Substitutions in an antibody Fv designed against an Mrr domain protein

The target is a restriction endonuclease type IV Mrr domain-containing protein from Rhodocyclaceae.

Target sequence: MLQDVERVWVVQCKSTGHFLSAELHMVRSLRLAGRAPDLECAIETGRIHFDQDFEVFSFFEPPDRVESVSHAKHF

Starting Fv, numbered sequentially along each chain (H: for heavy, L: for light, no prefix for target residues): VH: QVQLVQSGAEVKKPGSSVKVSCKASGYTFSTASINWVRQAPGQGLEWMGWIRIYYGKTYYNPKFKGRVTITADKSTSTAYMELSSLRSEDTAVYYCARYYSLSAGYYWGQGTTVTVSS VL: DIVMTQSPDSLAVSLGERATINCRSSQSLLNRYGFYFLEWYQQKPGQPPKLLIYKVKNRASGVPDRFSGSGSGTDFTLTISSLQAEDVAVYYCFHTSSKYYTFGGGTKVEIK

In silico complex, binder last:
Amino acid sequence: MLQDVERVWVVQCKSTGHFLSAELHMVRSLRLAGRAPDLECAIETGRIHFDQDFEVFSFFEPPDRVESVSHAKHF
Amino acid sequence: QVQLVQSGAEVKKPGSSVKVSCKASGYTFSTASINWVRQAPGQGLEWMGWIRIYYGKTYYNPKFKGRVTITADKSTSTAYMELSSLRSEDTAVYYCARYYSLSAGYYWGQGTTVTVSS
Amino acid sequence: DIVMTQSPDSLAVSLGERATINCRSSQSLLNRYGFYFLEWYQQKPGQPPKLLIYKVKNRASGVPDRFSGSGSGTDFTLTISSLQAEDVAVYYCFHTSSKYYTFGGGTKVEIK
Repeated sequence: MLQDVERVWVVQCKSTGHFLSAELHMVRSLRLAGRAPDLECAIETGRIHFDQDFEVFSFFEPPDRVESVSHAKHF
Repeated sequence: QVQLVQSGAEVKKPGSSVKVSCKASGYTFSTASINWVRQAPGQGLEWMGWIRIYYGKTYYNPKFKGRVTITADKSTSTAYMELSSLRSEDTAVYYCARYYSLSAGYYWGQGTTVTVSS
Repeated sequence: DIVMTQSPDSLAVSLGERATINCRSSQSLLNRYGFYFLEWYQQKPGQPPKLLIYKVKNRASGVPDRFSGSGSGTDFTLTISSLQAEDVAVYYCFHTSSKYYTFGGGTKVEIK
């Protein structure tokens, strides 16, 4: 079986470059950004917290980080 | 439950200023934006601007540039909209609103009537 | 800035008949994610606006089936399939596709 990866989405404030964590804190590091499972969830989260001052981005990563204490959580 | 409670009606003379308050409850105030919308009698809705409370960042509709100031006080969970150099055309109901979700839209304050007359 | 033009300005429809409201934007509302931040609001006298439709065609929570939305690009439509007495209101289209949010001019719907 090939190693599974999942597409995850993060929310970034456009004017500051900070990311929104799953605990709803502003963080500078992508590693600490909250993960959303799809575009709609990410957009809704961005609208709630930043209104229009946000962008969302996606990338692929393995599900759950097995080698370390996770610093990124899902929303 | 989310509530936005606005200050009471105001009657103002031309050239003066008005400051409308919007007290929020039922959520963590600093985590969401507050928007301001007005509606003149018999007219449509007009978006005035918003504040990103966490950083104090504001965005204003250019129509109001220089006359509107939106602020927030995190300690009292209260947002403010101040409109200066009032004209009779500024007679309107002023609403504060907070985005809730895609499917539910905004929570709205009850509205504050501002009447500008000599 | 994006200008939102609604038509008609007012509309009289018999109870149980179809009401159709049009909204046109001065430029495409398609965002970089491939969808539209286009909403419809209902407003009754003395009340704040109430969300009916979001993302062009999705009914908001608690909105009856008789309300539907459609459209793409610059042309959007709100349809009330069978007008009820409680649907007498002003209807607004609204976009958040740029940093300045814009309402349409409104369409007043009345019983004929």

All the structures and binding effects here come from computational prediction, not from laboratory measurement.

The first candidate is L:Y101H in CDR-L3. L:Tyr101 lies against Asp51 and Gln52 in a target loop, hydrogen bonding to Asp51 and to the Gln52 backbone. In simulations of the complex, the variant is predicted to bind far less favorably than its parent, the starting design. The model cannot place it reliably, so its contacts are unknown. Histidine is shorter and probably cannot reach the partners that tyrosine does.

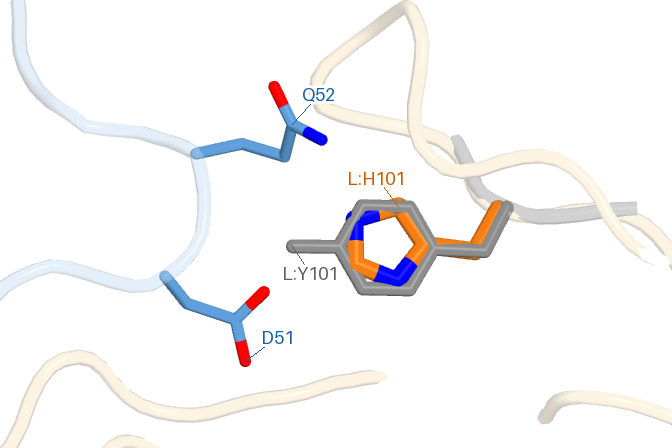
L:Y101H overlaid on the parent's pose near Asp51 and Gln52, with the old side chain gray, the new one orange and target residues blue. Each close-up shows one of several predicted models, with close polar atoms joined by dashes; the text counts only contacts that most of the models share.

Next is H:Y99E in CDR-H3, where the tyrosine rests against Arg47 and Ile48 of the target helix. For predicted binding, this substitution is strongly detrimental, and no trustworthy pose emerges. Glutamate might seem a natural partner for Arg47, but it likely sacrifices the ring's broad contact and brings negative charge near Glu44 and Asp51.

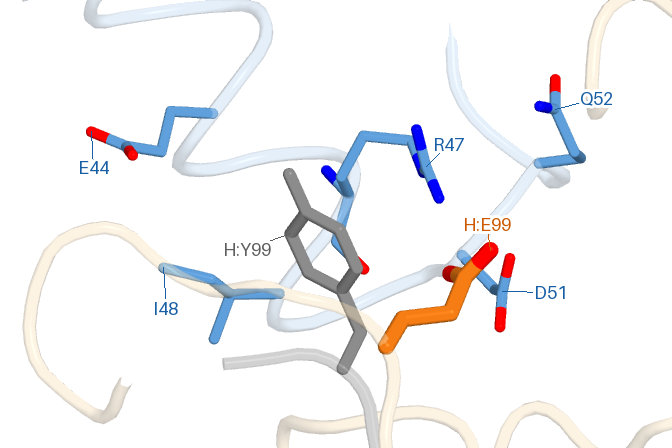
H:Y99E overlaid on the parent's pose, with Glu44, Arg47, Ile48, Asp51 and Gln52.

Another candidate combines H:Y99R with L:R32I. It replaces that same tyrosine beside Arg47 and Ile48, along with a CDR-L1 arginine that forms a salt bridge with Glu55. Looking at the pair, the predicted verdict is unfavorable. The pose is again uncertain. Arginine may be repelled by Arg47, and isoleucine cannot form the salt bridge, but the two effects cannot be separated.

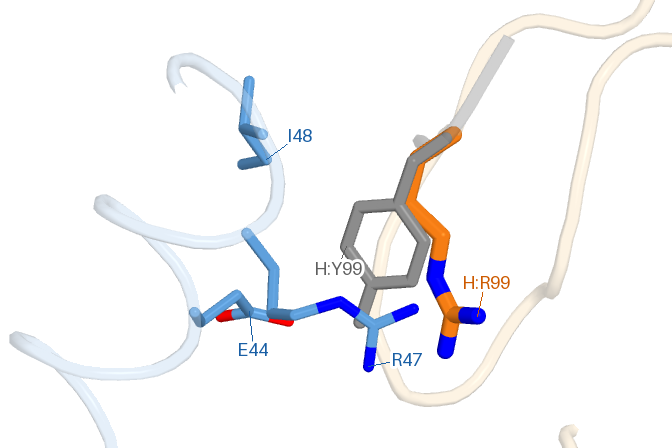
H:Y99R overlaid on the parent's pose, with Glu44, Arg47 and Ile48.

In CDR-H2, H:R52V replaces an arginine that contacts His49 and Phe50 and hydrogen bonds to the His49 backbone. Here's what it does: it raises predicted affinity substantially, and this candidate becomes the parent. Valine keeps only the Phe50 contact, but its neighbors gain. H:Ser33 now hydrogen bonds to Asp51, while H:Tyr55 reaches Cys13 and hydrogen bonds to Thr16. A compact hydrophobic residue probably suits Phe50 better than a long charged one and lets the surrounding loops settle.

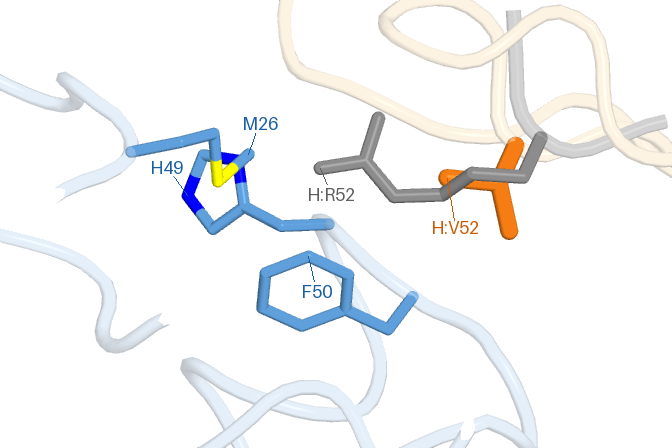
H:R52V with the target's Met26, His49 and Phe50.

H:N35H alters a CDR-H1 asparagine that hydrogen bonds to Asp51. In simulations, this variant is predicted to bind less favorably than the parent. Histidine keeps the bond and presses against Asp51, while H:Thr31 gains contact with His49 and H:Ala32 with Ile48. However, H:Ser33 trades its bond to Asp51 for one to the His49 backbone. The bulkier ring may disturb the polar arrangement around Asp51, at a cost the added contacts do not repay.

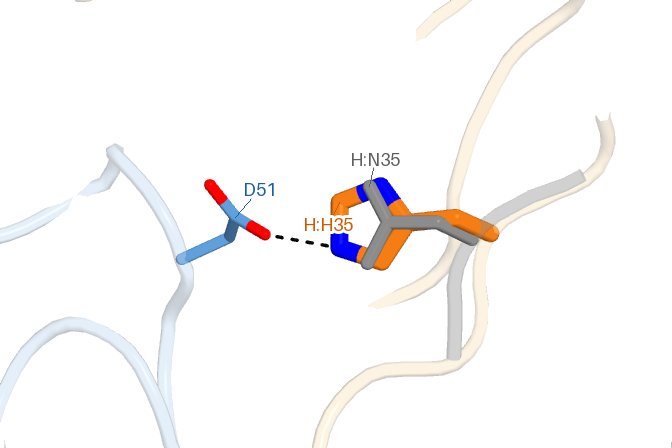
H:N35H beside the target's Asp51.

L:Y33F removes the hydroxyl from a CDR-L1 tyrosine that touches Leu39, Ile43 and Val56 and hydrogen bonds to the Val56 backbone. For computed binding, the substitution is detrimental. Phenylalanine preserves the hydrophobic contacts and loses the hydrogen bond, which suggests that the hydroxyl matters even on this greasy patch.

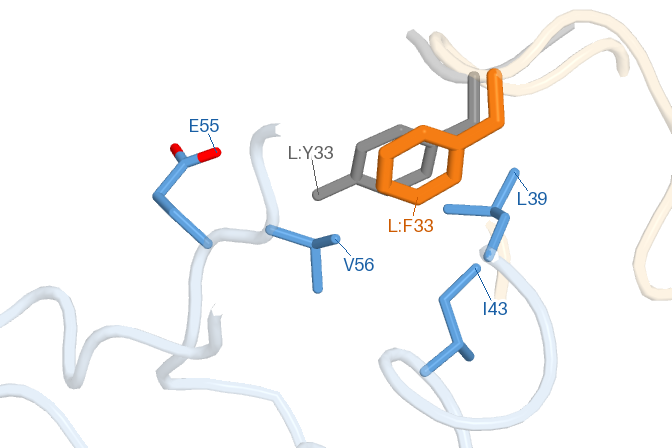
L:Y33F with Leu39, Ile43, Glu55 and Val56.

H:L102D changes a CDR-H3 leucine whose side chain lies along Glu44 and whose backbone hydrogen bonds to it. The predicted binding verdict is unfavorable. Aspartate makes no lasting contact with the target, and the bond from H:Ser33 to Asp51 also disappears. Repulsion from this acidic stretch of helix, which carries Glu40 and Glu44, is a plausible cause.

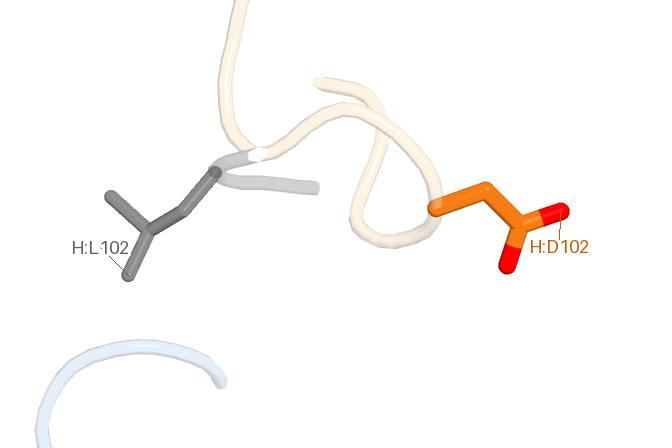
H:L102D with the parent overlaid on the new pose and no target residue near enough to draw.

Next door, H:S101T replaces a serine that only grazes Glu44. It leaves modelled affinity essentially unchanged, so the parent stays. Threonine makes fuller contact with Glu44, but an extra methyl group against a charged side chain apparently adds little.

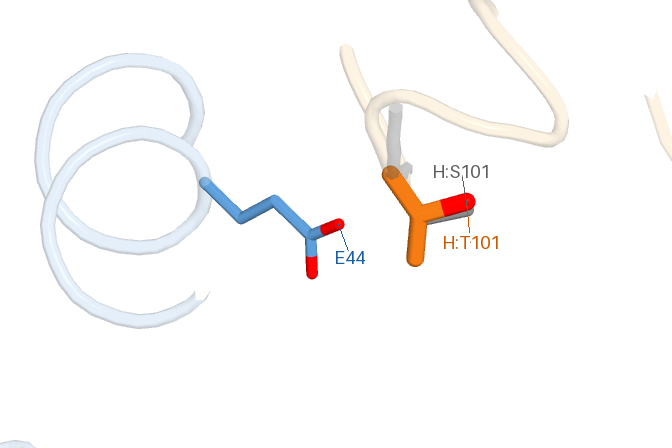
H:S101T beside the target's Glu44.

H:Y59P swaps out a CDR-H2 tyrosine in marginal contact with Ser15 and Asp53. From the simulated complex, the variant is expected to bind less favorably than the parent. Proline has no persistent target contact, though H:Ser33 picks up a bond to the His49 backbone. Such slight contact changes hardly explain the result. Proline may instead distort the strand supporting this loop.

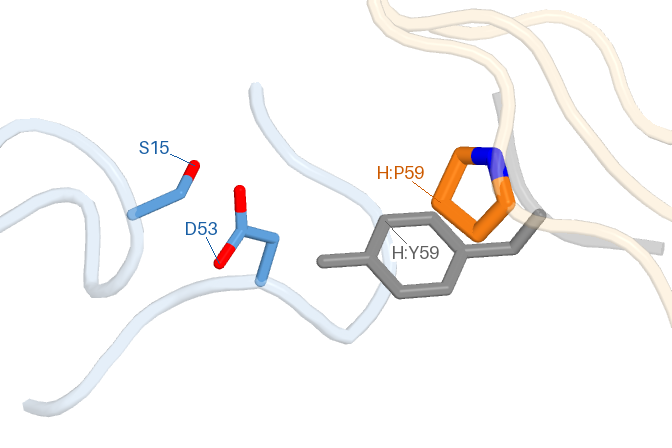
H:Y59P with the target's Ser15 and Asp53.

H:Y55R, also in CDR-H2, replaces a tyrosine that nestles against Cys13, Thr16 and Met26 and hydrogen bonds to Thr16 and His18. For predicted binding, it is detrimental. Arginine retains only a contact with Thr16. H:Val52 gains contact with Asp53 and H:Tyr54 with Thr16, but the bonds from H:Ser33 to Asp51 and from the H:Leu102 backbone to Glu44 are lost. The site seems to prefer a rigid ring with a polar tip to a flexible cation.

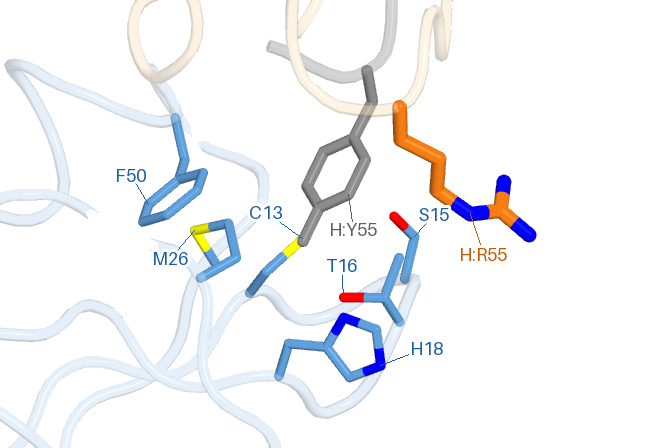
H:Y55R with Cys13, Ser15, Thr16, His18, Met26 and Phe50.

The following candidate pairs H:S33L in CDR-H1 with H:R98K in CDR-H3. The serine hydrogen bonds to Asp51 and makes a backbone-to-backbone bond with Ile48, which the arginine just brushes. For this pair, the computed verdict is strongly unfavorable. Leucine touches Phe50 and Asp51 but makes neither bond, and lysine holds no stable contact. H:Trp50 also loses contact with Asp51, H:Val52 with Phe50, and H:Tyr55 with Cys13. Leucine may be crowding a tight polar site, although the lysine could contribute too.

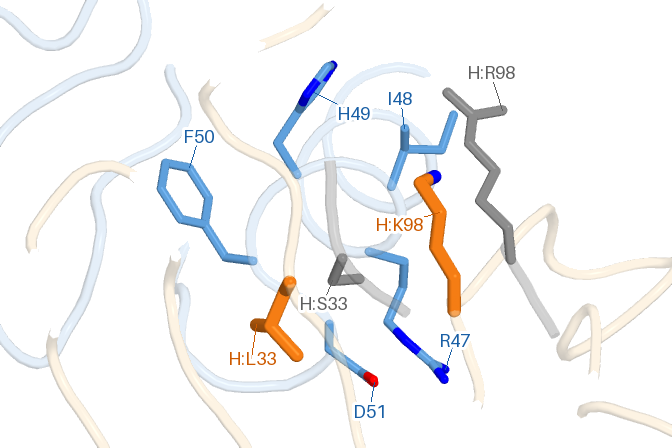
H:S33L and H:R98K with Arg47, Ile48, His49, Phe50 and Asp51.

H:Y106D replaces a CDR-H3 tyrosine that hydrogen bonds to Arg47. Here's what it does: it lowers predicted affinity sharply. The model finds no dependable pose. Aspartate could pair with arginine in principle, but it is probably too short from this position, and the lost ring may also have supported the loop.

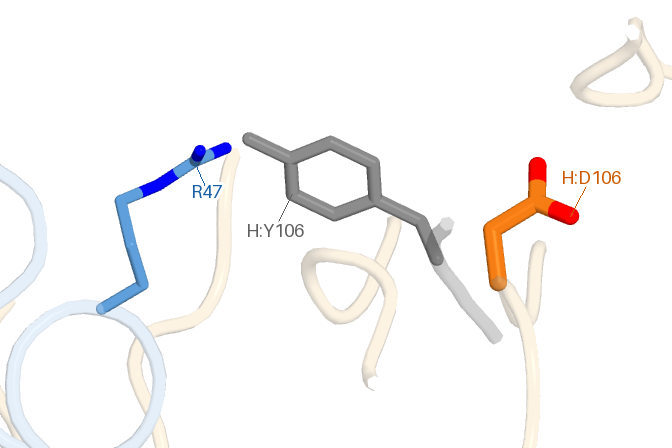
H:Y106D overlaid on the parent's pose beside Arg47.

L:F37W enlarges a CDR-L1 phenylalanine that sits against Ile43. In simulations, the variant is predicted to bind more favorably than the parent, and it takes the parent's place. Tryptophan keeps Ile43 and extends to Arg47 and Gln52, while L:Tyr33 gives up its own Ile43 contact. The wider ring likely fills space between the target's helix and the loop that follows.

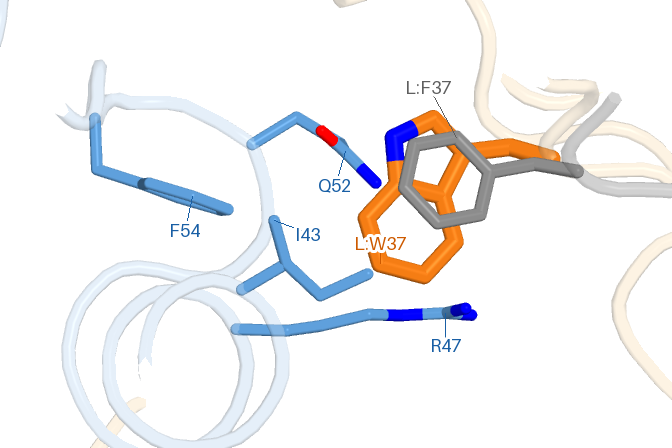
L:F37W with Ile43, Arg47, Gln52 and Phe54.

H:Y99E is then tried on this parent, where the tyrosine still lies against Arg47 and Ile48. For modelled binding, it is strongly detrimental here as well, with no reliable pose. The improved contact from L:Trp37 to Arg47 apparently cannot compensate for exchanging this ring for an acid.

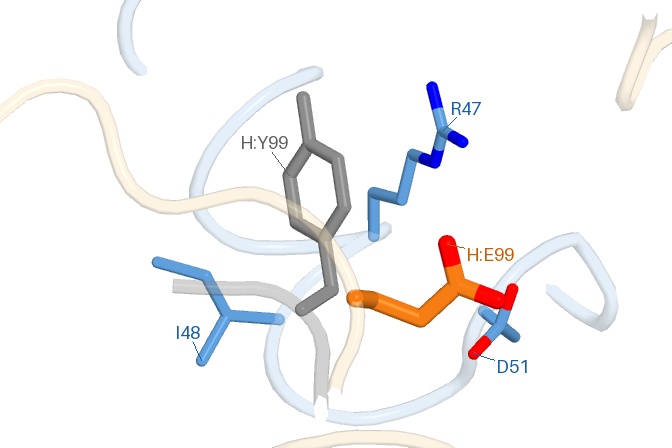
H:Y99E overlaid on the parent's pose, with Arg47, Ile48 and Asp51.

H:W50Y and H:V52L come together in CDR-H2, where the tryptophan contacts Asp51 and the valine Phe50. The predicted verdict is favorable, and both are carried forward. Tyrosine maintains the Asp51 contact, and leucine touches Asp53 as well as Phe50. H:Lys57 gains contact with Ser15, while H:Tyr55 loses Cys13 and Met26. A smaller ring beside a longer aliphatic side chain may fit this loop better, but neither substitution is tested alone.

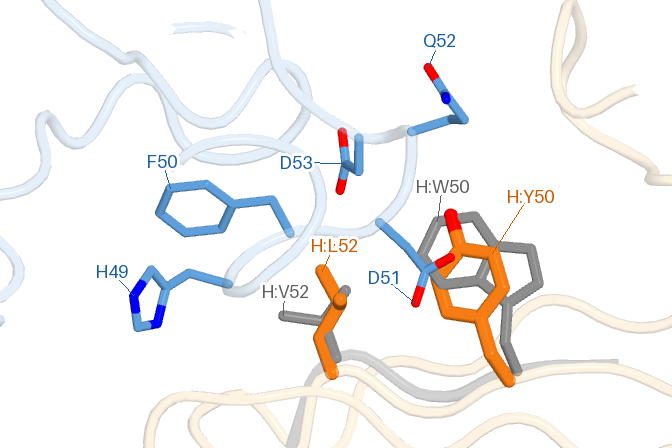
H:W50Y and H:V52L with His49, Phe50, Asp51, Gln52 and Asp53.

That candidate is the best overall. It differs from the start by H:W50Y, H:R52L (by way of valine) and L:F37W, and it is predicted to bind far better, with a confidently modelled interface.

Final Fv: VH: QVQLVQSGAEVKKPGSSVKVSCKASGYTFSTASINWVRQAPGQGLEWMGYILIYYGKTYYNPKFKGRVTITADKSTSTAYMELSSLRSEDTAVYYCARYYSLSAGYYWGQGTTVTVSS VL: DIVMTQSPDSLAVSLGERATINCRSSQSLLNRYGFYWLEWYQQKPGQPPKLLIYKVKNRASGVPDRFSGSGSGTDFTLTISSLQAEDVAVYYCFHTSSKYYTFGGGTKVEIK

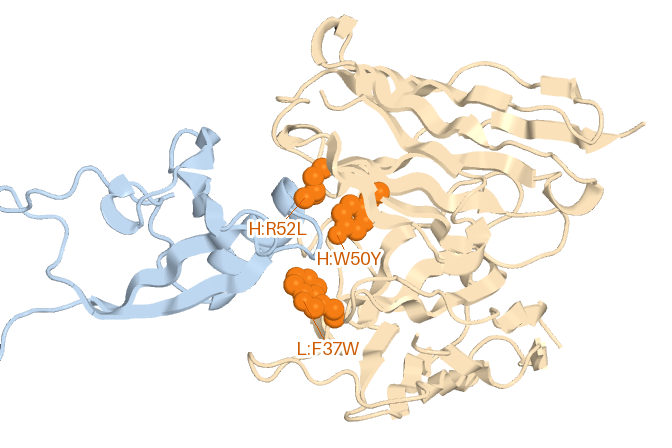
The final complex, with the target pale blue, the binder pale orange and side chains that differ from the start as orange spheres.

The predictions favor a binder that grips the target's helix and following loop, from Glu40 to Asp53. Around Asp51, they favor small hydrogen-bonding residues at H:33 and H:35 and tyrosine at L:101. Beside Phe50, they favor an aliphatic residue at H:52 over arginine, with leucine there and tyrosine at H:50 the best combination tried. Around Arg47, they favor aromatics: H:Tyr99, H:Tyr106 and L:Trp37. Leucine suits H:102 along the acidic part of the helix, and H:101 accepts serine or threonine.

Toward the edges, the model prefers tyrosines that both touch the target and hydrogen bond to it, L:Tyr33 at Val56 and H:Tyr55 at Thr16 and His18. The final model also has salt bridges from L:Arg32 to Glu55, L:Glu39 to Arg47 and L:Lys55 to Glu40, though none is tested in isolation. The predictions argue against acids at H:99, H:102 or H:106, extra bulk at the small positions around Asp51, proline at H:59, and giving up a tyrosine whose hydroxyl already has a partner.